The binder covered a mostly β-strand surface of a YdhG-like domain-containing protein from Novosphingobium sp. Aromatic and small polar side chains lined these strands, and the adjoining loops carried amides, lysines and arginines.

Target sequence: MEDAEARLEAALVKYLPGVAAIGRSAIKRLRGRFPACDALVYDNYQALAVSISPDGKTGSAFISVALYPRWITLFFLHGAGLSDPDGILAGSGAAVRSLRLARAEDLDHPAIRALVDAAEAAAILPDPAREGRLVMKSMSARQRPRRPE

Starting sequence of the 70-residue minibinder: MTEEERELNRLFAEFFDALERADDEASAFAIFFYMLAKLERFSDFAGPFADTREELIERAEERIEEFAER

Computed backbone of the complex, before any changes:
């Protein structure tokens, strides 16, 4: 069986070291914050995305982080319902809001932490005793380069 | 054509159309992620459905990138 941790690392190392380091640290921080949730990995055509799901289903996920060749975006999948007094979320649609991560430590910034706290409070979370898994949900046969050319 | 195949064709068309109407990175990601969630309930994709699914994923991620780069 392919170890999901090894497969995630293999996907991460395709990125520039700086992007990979930020992404690895952000994923670790989110998993540490939600240890009873699953982390769902999508290694698709353009981006590596990792989503936090209370029950392993894609439709139940509430936070996702996506790595691109030069940047990382954090998505609040139900972000339209979150209080955002500092106006740091972007997006105009019915549900999803986003923000660009410059560093993994941005997750500890008070305004961003408050958004993550609010997302946690709004989520239907599993029993705290549940042991969250890292799950490889998809890997596209065709992929664009994960580094700038 | 089976009922499942007919539903898949309808969903593919709806998702391609929705992606063209997306107007920011978050909206494009929403369509992409909702698409992934809806397609999870279908069994193995074969032949032209597998190809169409890959094209849809590629288009969704291209739309997201278009907005992320401005």
């Amino acid at each position: 069986m392919e170890d999901a941790e090894a497969r995630l690392e293999a996907a991460l190392v395709k990125y520039l070291p700086g992007v990979a380091a930020i992404g690895r640290s952000a994923i670790k921080r989110l998993r540490g914050r939600f240890p009873a949730c699953d982390a769902l990995v999508y290694d698709n055509y353009q981006a590596l995305a990792v989503s936090i799901s209370p029950d392993g289903k894609t439709g139940s996920a509430f936070i996702s982080v996506a790595l691109y060749p030069r940047w990382i975006t954090l998505f609040f999948l139900h972000g339209a319902g979150l209080s955002d007094p500092d106006g740091i979320l972007a997006g105009s649609g019915a549900a999803v809001r986003s923000l660009r991560l410059a560093r993994a430590e941005d997750l500890d910034h008070p305004a961003i932490r408050a958004l993550v706290d609010a997302a946690e409070a709004a989520a239907i979370l599993p029993d705290p005793a549940r042991e969250g898994r890292l799950v490889m949900k998809s890997m596209s046969a065709r992929q664009r380069p994960r580094r700038p050319e | 054509m089976t009922e499942e195949e007919r539903e898949l064709n309808r969903l593919f068309a709806e998702f391609f159309d929705a992606l063209e109407r997306a107007d920011d990175e978050a909206s494009a990601f929403a369509i992409f992620f909702y698409m992934l969630a809806k397609l999870e309930r279908f069994s193995d994709f074969a032949g032209p459905f597998a190809d169409t699914r890959e094209e849809l994923i590629e288009r969704a991620e291209e739309r997201i990138e278009e907005f992320a780069e401005r």

The binder met this surface chiefly with its second and third helices. Each trial made one or two substitutions in the template, the best design up to that point. All structures and all effects on binding were computed, not measured.

The first trial put tyrosine in place of Glu25 and arginine in place of Glu61, and was predicted to weaken binding greatly. Glu25 had hydrogen-bonded to the target's Thr73 and rested against its Phe75, while Glu61 had bonded to the target backbone at Tyr45 and Gln46. The variant could not be placed reliably on the target. Both new side chains were larger and lacked a carboxylate, so either could have been responsible.

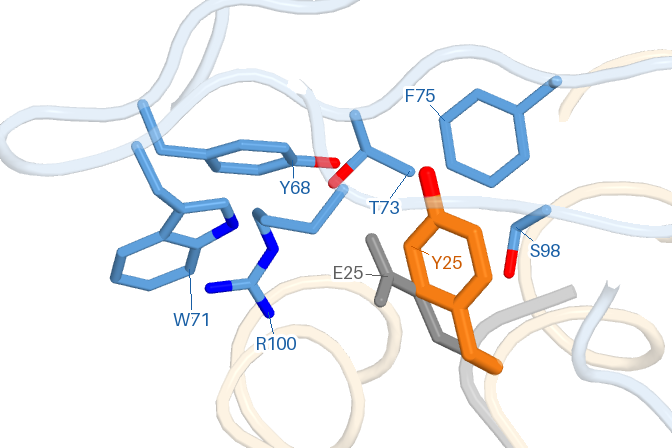
Tyrosine (orange) in place of Glu25 (gray), overlaid on the template's pose, with target residues including Thr73, Phe75 and Arg100 in blue. Only one of the repeated predictions is pictured each time, with dashes for its possible hydrogen bonds; the discussion ignores those that don't recur across predictions.

Asparagine in place of Glu40 was predicted to destabilize the complex severely. The glutamate had formed a hydrogen bond with target Thr58 and a salt bridge with target Lys137, and without it no dependable binding mode emerged. Asparagine, being shorter and neutral, probably lacked the reach or the charge to serve both partners.

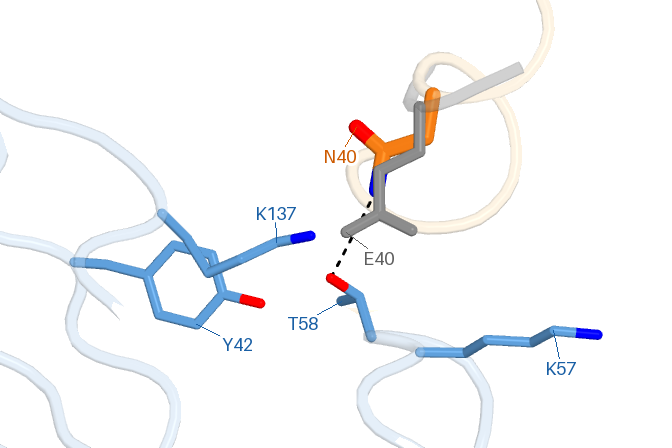
Asparagine in place of Glu40, near target Tyr42, Thr58 and Lys137.

Methionine in place of Phe33, together with valine in place of Ile64, was predicted to strengthen binding greatly. The phenylalanine had touched the target's Tyr42, Ser51, Thr58, Ala61 and Leu77, whereas methionine kept only Leu77. Valine lay against target Tyr68, as isoleucine had. Elsewhere, binder Glu61 exchanged its hydrogen bond to target Tyr45 for one to Asn44, and binder Glu65 reached target Tyr68. Slimmer side chains may have let the helices settle more comfortably, although neither substitution could be credited alone. This variant became the template.

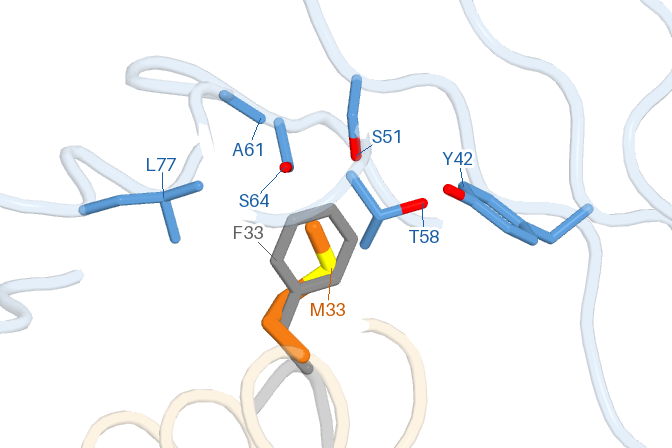
Methionine in place of Phe33, among target Tyr42, Ser51, Thr58 and Leu77.

With lysine in place of Ala30 and leucine in place of Glu40, binding was predicted to weaken sharply. Ala30 had sat against target Val96, a nonpolar neighbor that seemed ill suited to a long, charged side chain. Leucine could make neither of the glutamate's polar bonds to target Thr58 and Lys137. The binder's position became uncertain, and the template was retained.

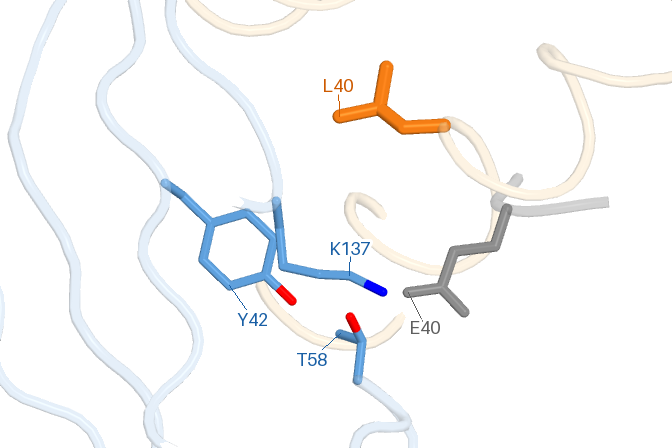
Leucine in place of Glu40, overlaid on the template's pose beside target Tyr42, Thr58 and Lys137.

The fifth trial combined tryptophan in place of Phe29 with arginine in place of Glu65, and was predicted to destabilize the complex greatly. The larger ring kept target Ser64 and Phe75 as neighbors but traded Leu77 for Ala49 and Ala66. Arginine hydrogen-bonded to the backbone of target Gln46, yet brought a positive charge close to target Arg144, formerly the glutamate's salt-bridge partner. Repulsion was a plausible cause, though the altered ring packing may have contributed.

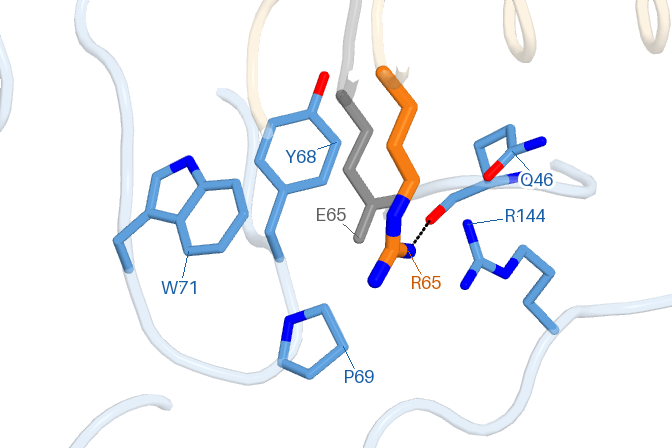
Arginine in place of Glu65, with target Gln46, Tyr68, Pro69 and Arg144.

Phenylalanine in place of Ala68 was predicted to weaken binding by a wide margin. The alanine had touched target Trp71 while its backbone hydrogen-bonded to target Arg100. The new ring lay against the target's Tyr68, Trp71 and Arg100, but the backbone bond disappeared, and binder Glu65 and Glu69 lost contact with target Tyr68 and Trp71, respectively. The added bulk apparently displaced interactions worth more than those it made.

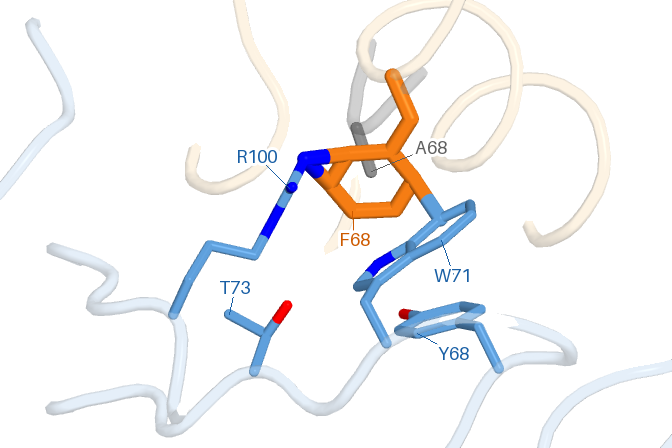
Phenylalanine in place of Ala68, beside target Tyr68, Trp71 and Arg100.

Next came proline in place of Glu62 and isoleucine in place of Ala68, a pair predicted to destabilize the complex severely. Glu62 had only grazed target Gln46, but proline lacks an amide hydrogen and may have distorted the third helix. Branched isoleucine may also have crowded the alanine's site by target Trp71 and Arg100. No trustworthy arrangement of the complex was available to distinguish these explanations.

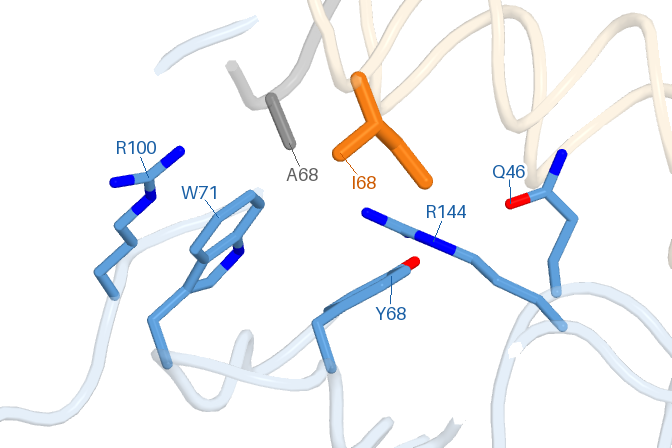
Isoleucine in place of Ala68, with target Tyr68, Trp71 and Arg100.

Tyrosine in place of Phe29 and phenylalanine in place of Val64 were predicted to weaken binding greatly. Tyrosine preserved the packing against target Ser64, Phe75 and Leu77 and added a hydrogen bond to that serine. The new phenylalanine met target Tyr68, as valine had. These contacts did not explain the loss, and they showed that an extra hydrogen bond need not mean a better design.

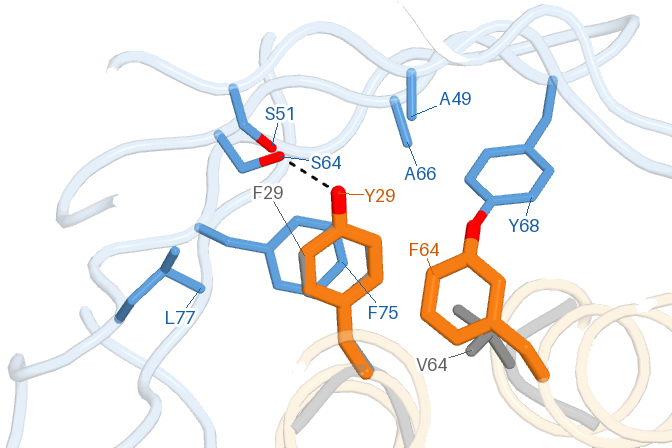
Tyrosine in place of Phe29 and phenylalanine in place of Val64, with target Ser64, Tyr68, Phe75 and Leu77.

In the ninth trial, lysine in place of Glu61 was predicted to destabilize the complex drastically. The glutamate had hydrogen-bonded to target Asn44 and the backbone of target Gln46, whereas the lysine variant found no clear seat on the target. A carboxylate accepts hydrogen bonds and an ammonium group donates them, so this target loop probably favored an acceptor, a negative charge, or both.

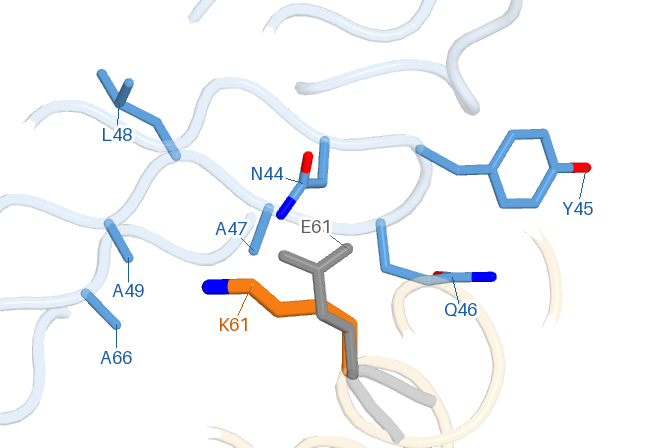
Lysine in place of Glu61, beside target Asn44, Tyr45 and Gln46.

Isoleucine in place of Ser43, paired with alanine in place of Glu69, was predicted to weaken binding, though less severely. Binder position 43 lay in a loop and made no lasting contact with the target in either form. Glu69 had leaned on target Trp71, which alanine scarcely reached. Either the reduced packing or an effect within the binder's loop could have accounted for the result.

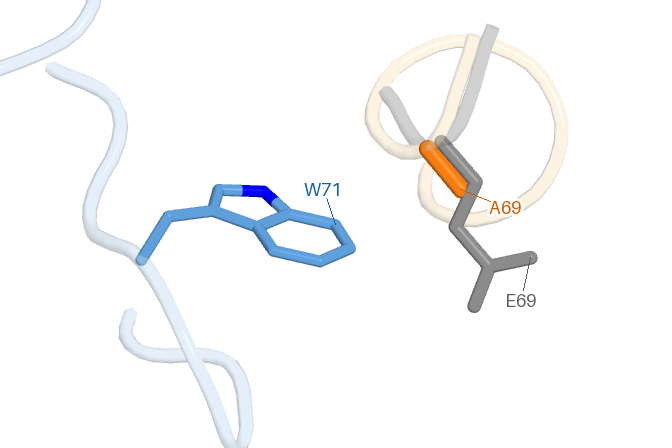
Alanine in place of Glu69, next to target Trp71.

Glutamine in place of Glu58 and arginine in place of Ala68 were predicted to destabilize the complex greatly. Glu58 had rested on target Tyr45 and formed a salt bridge with target Arg142, which a neutral amide could not reproduce. Arginine would have added bulk and positive charge beside target Arg100. The variant's orientation was unresolved, so both explanations remained inferences.

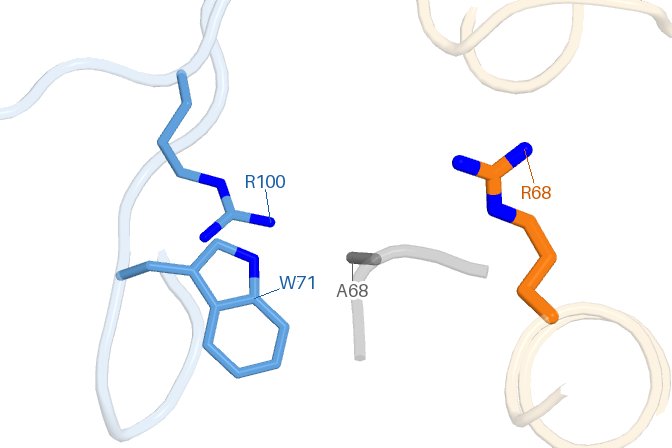
Arginine in place of Ala68, overlaid on the template's pose near target Trp71 and Arg100.

With valine in place of Glu25 and aspartate in place of Glu40, binding was predicted to weaken steeply. Valine's side chain could not hydrogen-bond to target Thr73. Aspartate kept the negative charge but, being one methylene shorter, may have fallen short of target Thr58 and Lys137. No convincing complex was obtained, and the cost of shortening alone remained unknown.

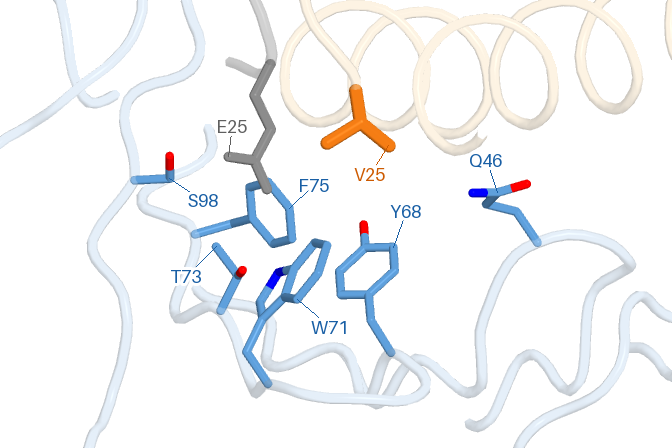
Valine in place of Glu25, near target Trp71, Thr73 and Phe75.

Lysine in place of Glu25 was predicted to destabilize the complex severely. As with tyrosine and valine at this position, the binder no longer had a well-defined placement. Here, however, the substitution stood alone, which pointed more directly to the value of a carboxylate beside target Thr73. The nearby target Arg100 may also have repelled the lysine.

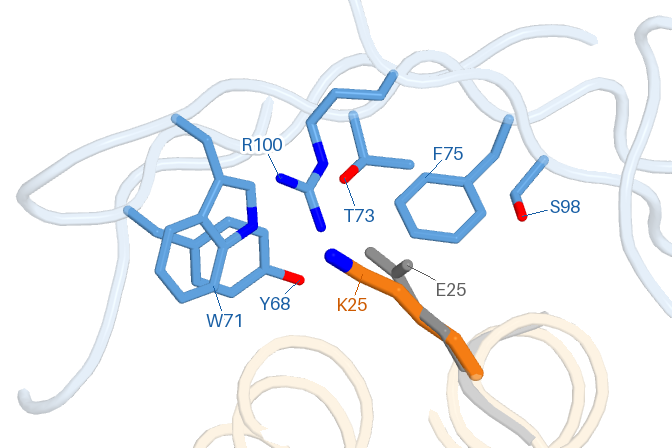
Lysine in place of Glu25, overlaid on the template's pose with target Thr73, Phe75 and Arg100.

Glycine in place of Ala68 was predicted to stabilize the complex greatly. Removing the methyl group gave up this residue's contact with target Trp71 but preserved its backbone hydrogen bond to target Arg100. Binder Glu61 also gained a backbone hydrogen bond to target Tyr68. Glycine usually costs a helix some stability, but so near the chain's end that cost was probably small, and its size or flexibility may have allowed a closer fit. This reading agreed with the poor showing of every variant with a larger residue here. The glycine was carried into the new template.

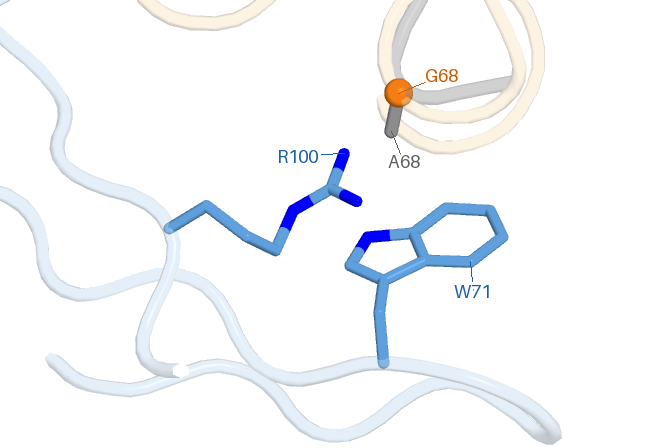
Glycine in place of Ala68, beside target Trp71 and Arg100.

The fifteenth trial, tyrosine in place of Leu39, was predicted to weaken binding. Neither side chain made a persistent contact with the target, and the one added contact, between binder Asp24 and target Gly91, offered no explanation. The ring may have disturbed the binder's own packing around the second helix. Leucine was kept.

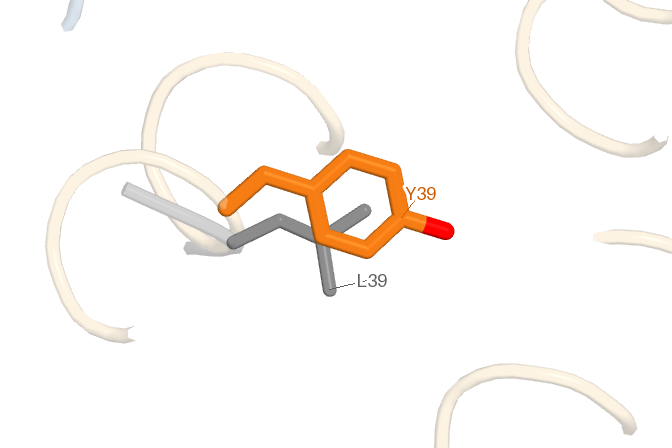
Tyrosine in place of Leu39, with no target residue close enough to be drawn.

Alanine in place of Glu69 was predicted to leave binding essentially unchanged, and the template stood. Alanine lay against target Trp71 just as glutamate had, so the charge appeared dispensable. This cast suspicion on isoleucine at binder position 43 in the tenth trial, although that trial had used a different template, in which alanine barely reached the tryptophan.

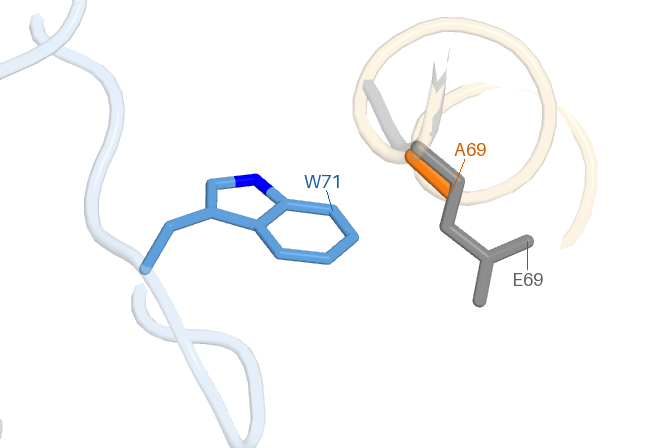
Alanine in place of Glu69, with target Trp71.

The best design overall carried methionine in place of Phe33, valine in place of Ile64 and glycine in place of Ala68, which together were predicted to strengthen binding greatly relative to the start.

Final sequence: MTEEERELNRLFAEFFDALERADDEASAFAIFMYMLAKLERFSDFAGPFADTREELIERAEERVEEFGER

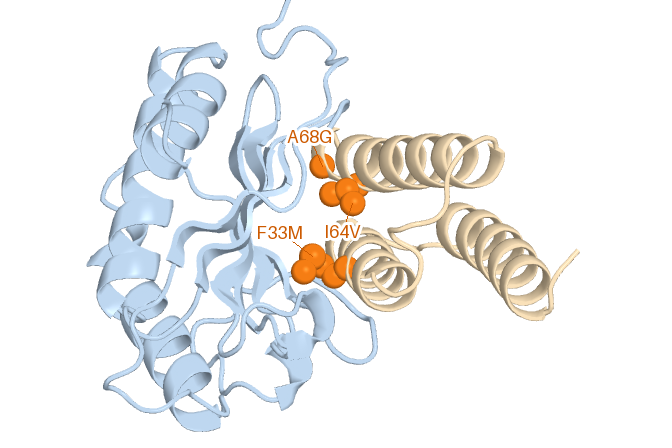
The final complex, with the target in pale blue, the binder in pale orange and the side chains that differ from the start as orange spheres.

The predictions favored a binder with modestly sized nonpolar residues on the target's strands and glutamates facing its polar and basic groups. Single substitutions gave the clearest support to three binder glutamates: Glu25, which in the final complex engaged target Thr73 and Arg100; Glu40, which joined target Thr58 and Lys137; and Glu61, at the target's Asn44 loop. Binder Glu58 and Glu65 formed salt bridges with target Arg142 and Arg144, respectively, but were altered only in paired substitutions.

For packing, the favored combination was binder Phe29 against target Phe75 and Leu77, Met33 against target Leu77, and Val64 against target Tyr68, although none was tested alone. Binder position 68 did best as glycine, offering only its backbone to target Arg100. The changes to avoid, according to the predictions, were neutralizing or reversing the anchoring glutamates, adding bulk at position 68 and, less certainly, enlarging residues 29 and 64 or placing proline within the third helix.